# Substitutions in a nanobody against a Lactobacillus crispatus DUF5626 protein

The target is a DUF5626 domain-containing protein from Lactobacillus crispatus: MKRTLILLTSAIMSVSSITLINEKSYPTEVIATTTWKKGMPKRLIGNWRHRPDTLEIRKNSVYVMPDNGAAVSKTKRIISRRIKRNQYQYKVFWREGGSYTGKITIKHTKKGMYAVFEGTSYKKMRN

The starting binder is a 124-residue nanobody: DVQLVESGGGLVQPGGSLRLSCAYSGSFYRLLAMDWYRQAPGKERELVAGIKIGSTNYADSTNYADSVKGRFTISRDSAKNTVYLQMNSLKPEDTAVYYCNAVALLRGALRAYWGQGTQVTVSS

In silico complex, binder last:
């Protein structure tokens, strides 16, 4: 019986090296530390720059805004959690149904702090 | 704008197979995910299977509801702008309207799009 799914939930916290995937076992450093919380985390709130776009993160919204455009948004609910020291999941729900779970990773560099959102790195803008 | 069109539904006997297709069209800034949902009479719509679209450095990833694992397979043909749901070993409890759902970045926002639905009926 492949108990890795059950042991994966508990064994990632203790044994971490055992999976029953047909490929190689991969060690995991993932720390599932928190339950889902309402809104986006304070650390991510702000504006992040990747020209010609600005990633705008607010408590209840995430937008990618071009320099000469206006964002169009529908009301939606967002929840989030931290999954690693510098990595967060967020979940968006639509009034029409359905949801999407994305990730945002923070990277610290000598040139500044960046958020990786959907494969693009955005530099934290000064307040 | 963005349109999703499902096809491939129908009547099939228990143990049979069907393949659903979802053709998508229109301009996306960036397509992020394609999912199949289903809704049986008197029940809430539930996720069946999903593909999170990969990027330059990551392959697509898939997920399934427990009730369909091992029987259903989601796949994507990006050249044809189509997502498939291969449904094998069909059971009466798989009877539902199946909906295609897309999540994309469009005009700066995360947006969800739905198809019209296609009926799948599993009955003797």
């Amino acid at each position: 019986m492949k108990r890795t799914l059950i042991l994966l939930t508990s064994a990632i916290m203790s044994v971490s090296s055992i999976t029953l995937i047909n490929e190689k076992s991969y060690p995991t450093e993932v720390i599932a530390t928190t339950t889902w919380k309402k809104g986006m985390p304070k650390r991510l709130i702000g504006n992040w720059r990747h020209r010609p776009d600005t990633l705008e993160i607010r408590k209840n919204s995430v937008y990618v805004m071009p320099d000469n455009g206006a964002a169009v948004s529908k009301t939606k609910r967002i929840i989030s959690r931290r999954i690693k020291r510098n990595q967060y999941q967020y979940k968006v729900f639509w009034r029409e149904g359905g949801s999407y779970t994305g990730k945002i990773t923070i990277k610290h560099t000598k040139k500044g702090m960046y958020a990786v959102f959907e494969g693009t790195s955005y530099k934290k803008m000064r307040n | 704008d963005v349109q999703l069109v499902e096809s491939g539904g129908g009547l099939v006997q228990p143990g049979g197979s069907l393949r659903l297709s979802c053709a998508y069209s229109g301009s996306f800034y960036r397509l992020l995910a394609m999912d199949w949902y289903r809704q049986a009479p008197g029940k809430e719509r539930e996720l069946v299977a999903g593909i999170k679209i990969g990027s330059t450095n990551y392959a697509d990833s898939t997920n399934y509801a427990d009730s369909v694992k091992g029987r259903f397979t989601i796949s994507r043909d990006s050249a044809k702008n189509t997502v498939y749901l291969q449904m094998n070993s069909l059971k009466p409890e798989d009877t539902a309207v199946y909906y295609c759902n897309a999540v994309a970045l469009l005009r700066g926002a995360l947006r969800a799009y739905w198809g019209q639905g296609t009926q799948v009926t599993v009955s003797s």

The site lies mostly on the target's strands, around the aromatic residues Trp94 and Tyr100. The binder's CDR3 touches both rings and reaches the target's Val64 and Val72, while CDR1 and CDR2 meet at Tyr100. Two binder framework residues, Tyr37 and Trp114, rest against the target's Gly98. Numbering is sequential along each chain and follows no antibody scheme.

All structures and binding outcomes here come from computed models of the complex, and none is measured.

## Alanine 112 to tryptophan

When alanine 112 in CDR3 becomes tryptophan, the complex is predicted to be far weaker. The alanine lies against the target's Trp94, and with tryptophan the binder cannot be placed reliably. The double ring is probably too large for the space, so the starting design stands.

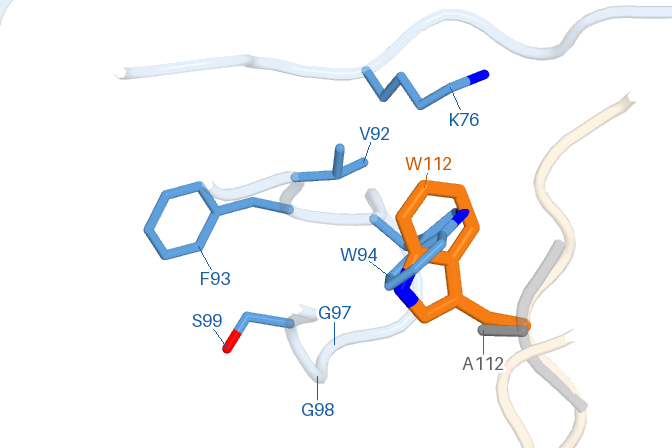
Alanine 112 (gray) to tryptophan (orange), overlaid on the earlier pose, with target residues including Trp94, Gly97 and Gly98 in blue. In every panel, a dashed line is a polar contact in that particular model; the text goes by what most predictions agree on, which may be fewer bonds.

## Alanine 112 to glutamine

The alanine 112 to glutamine mutant looks like an improvement in the model. Glutamine keeps the contact with the target's Trp94 and adds hydrogen bonds to its Glu96 and the backbone of Gly97, although the binder's Trp114 loses contact with Gly97. A slender chain with an amide tip seems to suit a spot where a ring borders polar groups. This becomes the best design so far.

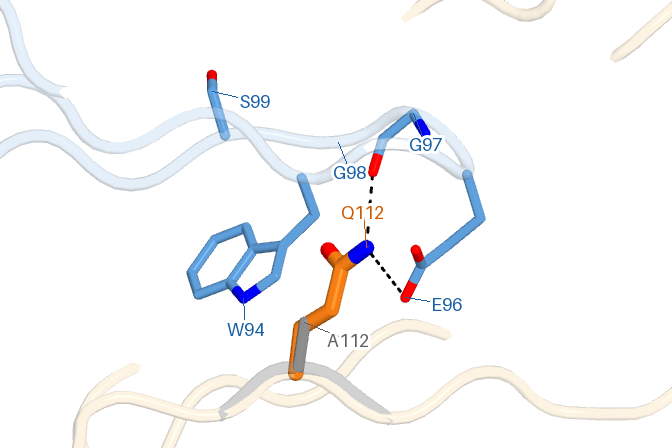
Alanine 112 to glutamine, overlaid on the new pose, beside the target's Trp94, Glu96 and Gly97.

## Glutamine 112 to glutamate

Once glutamine 112 becomes glutamate, the predicted interaction is about the same. Glutamate still lies on the target's Trp94, but it puts a negative charge near Glu96 in place of a hydrogen bond, and its backbone partner changes from Gly97 to Gly98. The binder shifts, bringing its Leu110 onto Trp94 and taking its Tyr37 off Gly98. Gains and losses may cancel, and glutamine is kept.

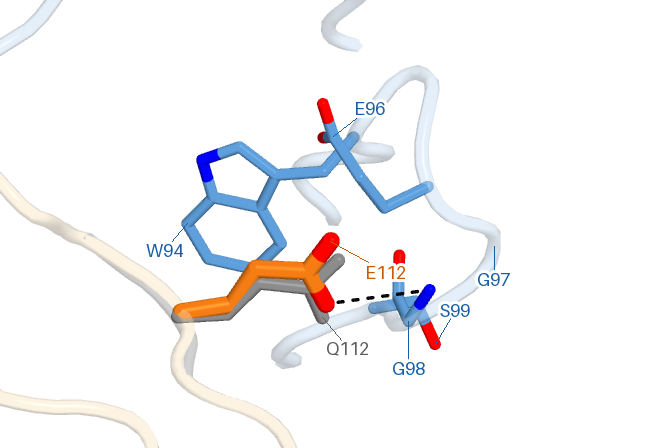
Glutamine 112 to glutamate, overlaid on the new pose, near the target's Trp94, Glu96 and Gly98.

## Valine 103 to phenylalanine

The binder is modified by changing valine 103 to phenylalanine, and its predicted affinity falls sharply. This CDR3 valine touches both Trp94 and Tyr100 of the target, whereas the mutant has no dependable modelled position. A third ring probably cannot fit there, and valine stays.

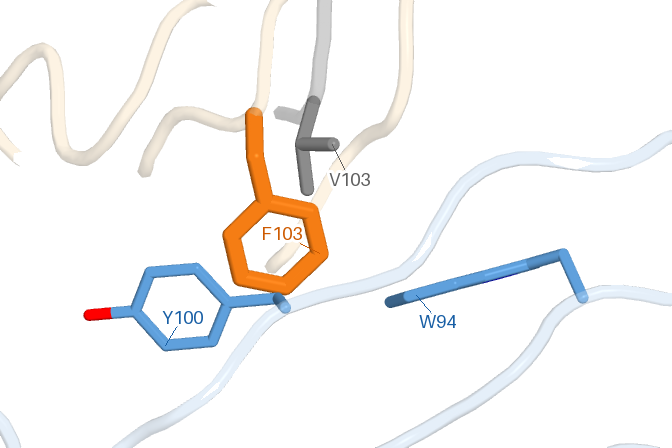
Valine 103 to phenylalanine, with the target's Trp94 and Tyr100.

## Alanine 109 to glycine

When alanine 109 in CDR3 becomes glycine, the modelled complex is far tighter. Neither residue makes much contact: alanine grazes the target's Tyr63, and glycine its Val64. The pose shifts, however, and the binder's Arg107 now rests on the target's Pro66 and hydrogen bonds to Asn68 and the backbone of Gly69. The binder's Arg30 gives up its packing against the target's Glu118.

Glycine allows backbone angles that alanine disfavors, so the benefit may come from letting the loop settle where Arg107 can engage. This mutant, carrying Gly109 and Gln112, becomes the best design so far.

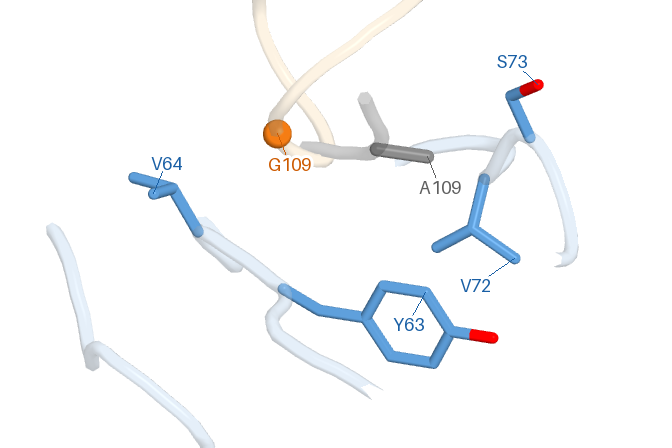
Alanine 109 to glycine, near the target's Tyr63, Val64, Val72 and Ser73.

## Leucine 105 to phenylalanine

Honestly, the leucine 105 to phenylalanine mutant looks like a long step backward in the prediction. This CDR3 leucine only brushes the target's Val64, Phe117 and Glu118, while phenylalanine presses on the first two. The binder's Tyr37 also gains a hydrogen bond to the target's Ser99 backbone. But the binder's Arg107 loses its hydrogen bonds, and its Leu110 leaves the target's Tyr90. Closer local packing appears to cost the rest of the loop its fit, so leucine stays.

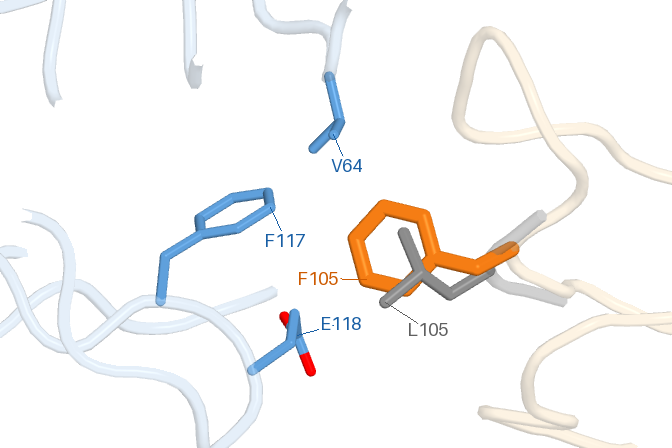
Leucine 105 to phenylalanine, with the target's Val64, Phe117 and Glu118.

## Arginine 107 to methionine

Once arginine 107 in CDR3 becomes methionine, the computed interaction weakens greatly. Methionine still lies against the target's Pro66 but cannot donate hydrogen bonds to Asn68 or Gly69. The binder's Leu110 and Arg111 also lose contact with the target's Trp94 and Ser73, respectively. Arginine is kept, and its polar tip seems to be what matters.

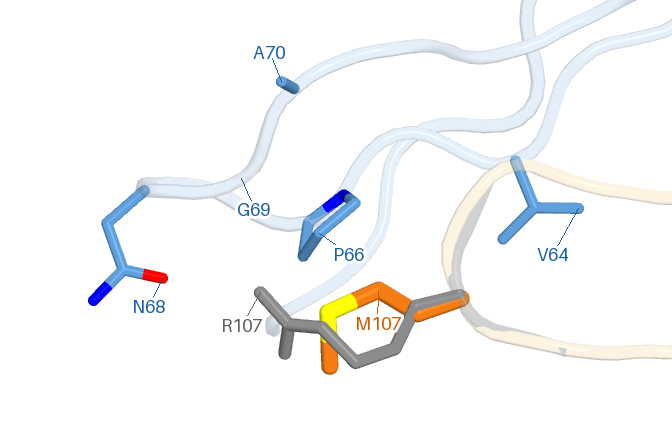
Arginine 107 to methionine, beside the target's Pro66, Asn68 and Gly69.

## Aspartate 35 to serine

With aspartate 35 in CDR1 changed to serine, the binder's predicted affinity holds steady. Aspartate only skims the target's Ser99, and serine makes no lasting contact. The position appears to contribute little, and the substitution is not carried forward.

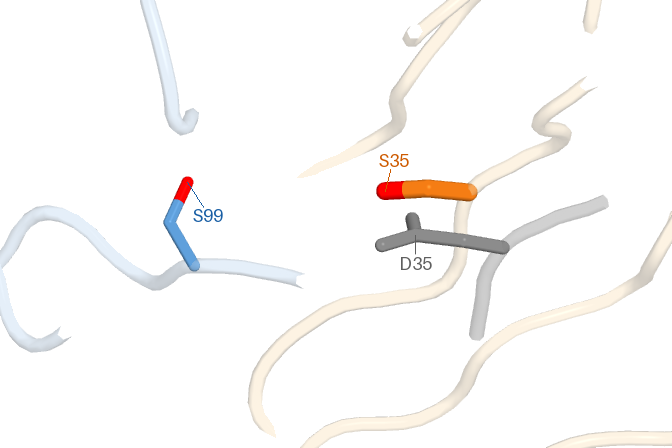
Aspartate 35 to serine, near the target's Ser99.

## Glycine 108 to isoleucine

When glycine 108 in CDR3 becomes isoleucine, the complex is expected to be far weaker. Glycine forms a backbone-to-backbone hydrogen bond with the target's Val64, and the mutant yields no trustworthy arrangement of the two chains. A branched side chain plausibly blocks that close approach or distorts the loop. Glycine stays.

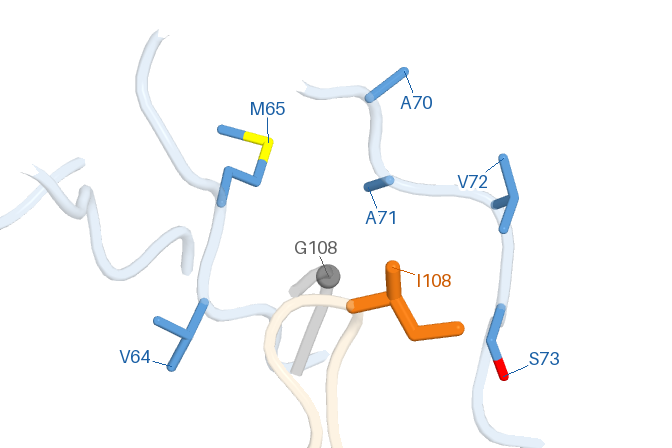
Glycine 108 to isoleucine, among the target's Val64, Met65, Ala71 and Val72.

## Arginine 111 to valine

The arginine 111 to valine mutant looks like a large setback in the model. In the best design so far, this CDR3 arginine hydrogen bonds to the target's Ala71 backbone and leans on Ser73. Valine does neither and just grazes the target's Trp94. The binder's Arg107 loses its hydrogen bonds and its Leu110 leaves the target's Phe117, though its Tyr37 gains a bond to the target's Ser99 backbone. Valine probably lacks the reach and polarity needed, so arginine stays.

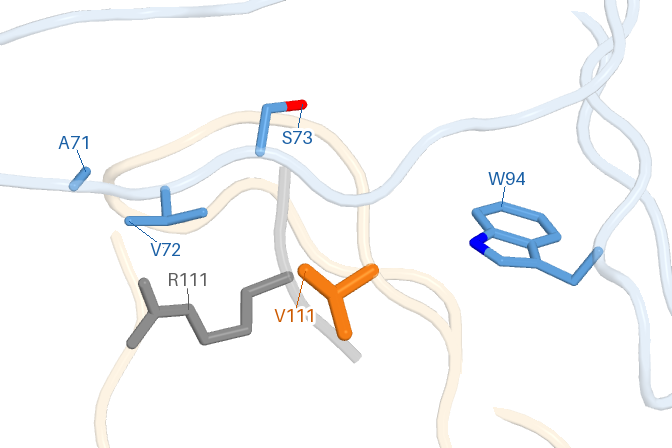
Arginine 111 to valine, with the target's Ala71, Ser73 and Trp94.

## Alanine 33 to valine

Once alanine 33 in CDR1 becomes valine, the predicted interaction weakens sharply. Both residues touch the target's Tyr100, but with valine the binder's Lys52 comes off that ring. The binder's Leu110 and Trp114 also lose the target's Trp94 and Gly98, respectively. Even modest extra bulk may hold the surfaces apart here, and alanine is kept.

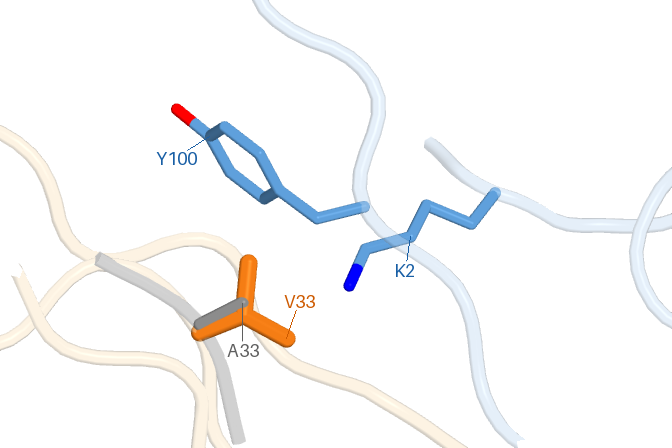
Alanine 33 to valine, with the target's Tyr100 and Lys2.

## Glutamine 112 to aspartate

The binder is modified by changing glutamine 112 to aspartate, and its computed affinity falls steeply. Contact with the target's Trp94 survives, but the hydrogen bond to Glu96 gives way to a close pairing of negative charges. The binder's Arg107 also loses its bond to the target's Gly69. Since glutamate is tolerated, charge alone is an unlikely explanation. The shorter aspartate may have less freedom to find another partner, though glutamate was tried before Gly109 was in place. Glutamine stays.

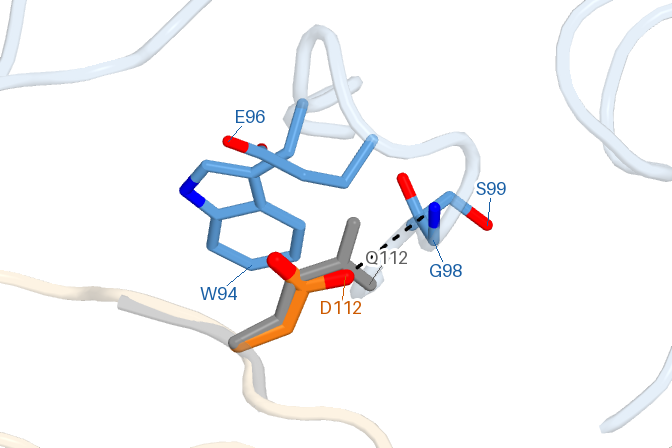
Glutamine 112 to aspartate, overlaid on the new pose, beside the target's Trp94 and Glu96.

## Arginine 30 to tyrosine

When arginine 30 in CDR1 becomes tyrosine, the modelled complex is much weaker. Arginine hydrogen bonds to the backbone of the target's Glu118, a residue that tyrosine hardly reaches. The binder's Arg107 also loses its bond to the target's Gly69, and its Leu110 leaves the target's Trp94. A rigid ring seems a poor replacement for a long, flexible donor, so arginine stays.

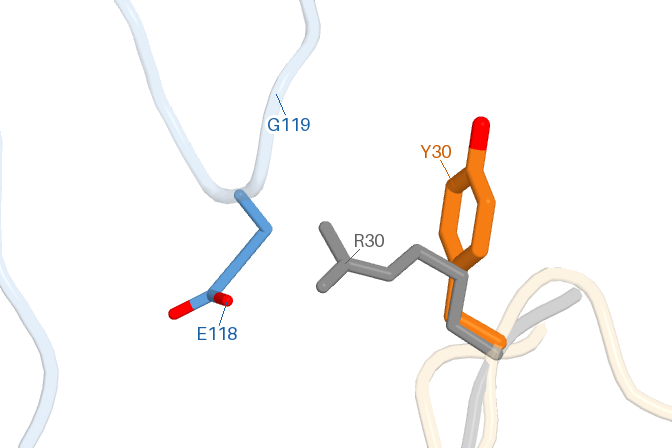
Arginine 30 to tyrosine, near the target's Glu118 and Gly119.

## Lysine 52 to tyrosine

Honestly, the lysine 52 to tyrosine mutant looks like a wash in the prediction. This CDR2 lysine lies along the target's Tyr100 and hydrogen bonds to the backbone of Thr101. Tyrosine does both and adds packing against Thr101, with no clear benefit. Lysine is kept.

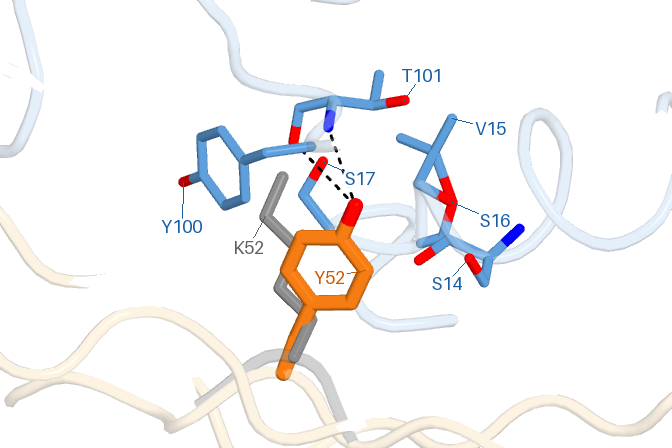
Lysine 52 to tyrosine, overlaid on the new pose, with target residues including Tyr100 and Thr101.

## Lysine 52 to phenylalanine

Once lysine 52 becomes phenylalanine, the predicted interaction weakens greatly. The ring still meets the target's Tyr100 but makes no hydrogen bond to Thr101. Elsewhere the binder's Arg107 loses its hydrogen bonds, its Leu110 leaves the target's Trp94, and its Arg111 nears the target's similarly charged Lys74. Phenylalanine is tyrosine without the hydroxyl, which points to the missing donor as the cause. Lysine stays.

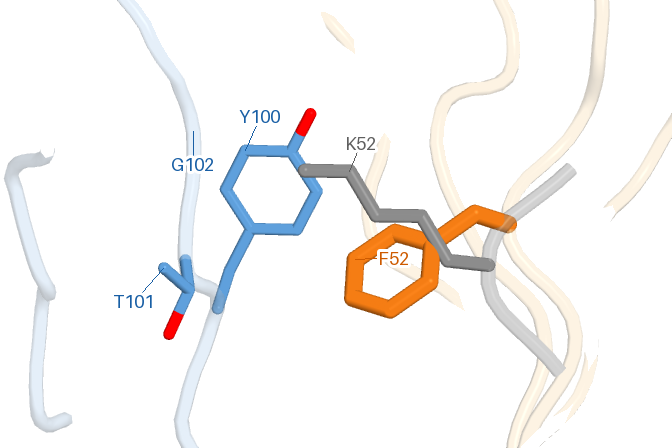
Lysine 52 to phenylalanine, beside the target's Tyr100, Thr101 and Gly102.

## Lysine 52 to arginine

With lysine 52 changed to arginine, the binder's expected affinity holds about steady. Arginine preserves the contact with the target's Tyr100 and the bond to the Thr101 backbone, again suggesting that the position needs a donor with reach. The binder's Leu110 leaves the target's Trp94 here too, so that loss alone is unlikely to explain other setbacks. Lysine is kept.

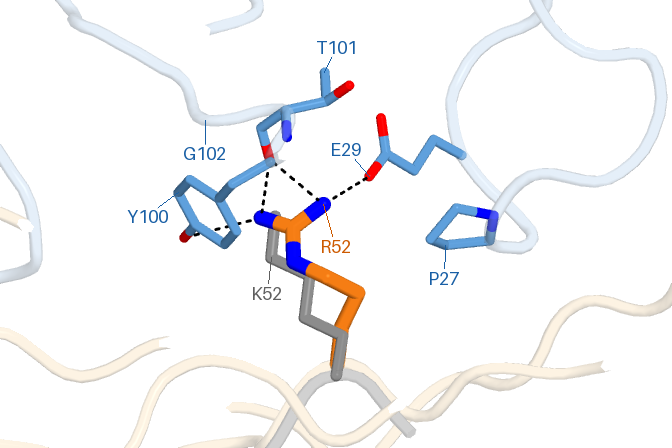
Lysine 52 to arginine, near the target's Glu29, Tyr100 and Thr101.

## Arginine 107 to tyrosine

When arginine 107 becomes tyrosine, the complex is predicted to be far weaker. Tyrosine touches the target's Asp53, Val64 and Pro66 but forms no hydrogen bond to Asn68 or Gly69. The binder's Leu105 settles onto the target's Phe117, while its Leu110 loses the target's Tyr90, Trp94 and Tyr100. As with methionine, packing does not seem to replace arginine's polar contacts, and arginine stays.

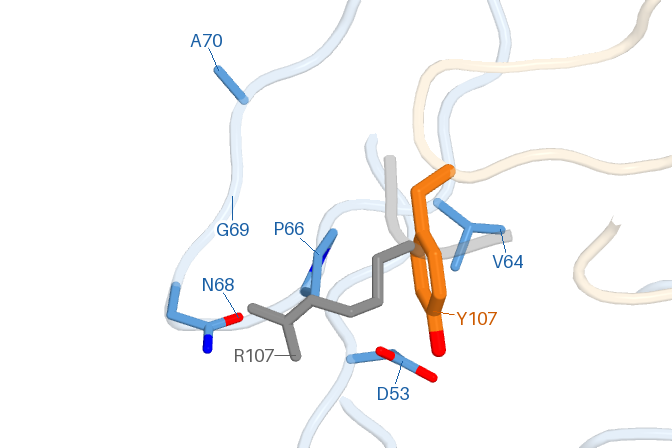
Arginine 107 to tyrosine, among the target's Asp53, Val64, Pro66, Asn68 and Gly69.

## The resulting design

The best design overall carries alanine 109 to glycine and alanine 112 to glutamine. It is predicted to bind far better than the starting nanobody, and its interface is modelled with confidence.

Its sequence is: DVQLVESGGGLVQPGGSLRLSCAYSGSFYRLLAMDWYRQAPGKERELVAGIKIGSTNYADSTNYADSVKGRFTISRDSAKNTVYLQMNSLKPEDTAVYYCNAVALLRGGLRQYWGQGTQVTVSS

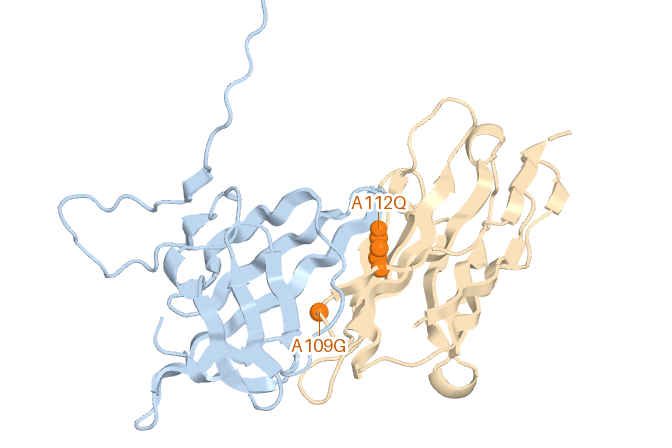
The whole final complex, with the target in pale blue, the binder in pale orange and the changed side chains as orange spheres.

## What this target wants from a binder

The predictions favor a close hydrophobic fit over the target's Trp94 and Tyr100. The binder's compact Ala33 and Val103 provide it, along with Leu32 and Leu110, while framework Tyr37 and Trp114 cover the target's Gly98. The roles of those last four are inferred from contacts alone.

Around that core, the models favor long hydrogen-bond donors on the binder: Arg107 for the target's Asn68 and Gly69, Arg111 for its Ala71, Arg30 for its Glu118, and Gln112 for its Glu96. Binder position 52 accepts lysine, arginine or tyrosine, each of which reaches the target's Thr101 backbone. Glycine is favored at binder positions 108 and 109, apparently letting CDR3 pair with the target's Val64 and put Arg107 in place.

On the binder, the predictions argue against added bulk at 33, 103, 105 and 108, against tryptophan or aspartate at 112, and against giving up a hydrogen bond for more packing.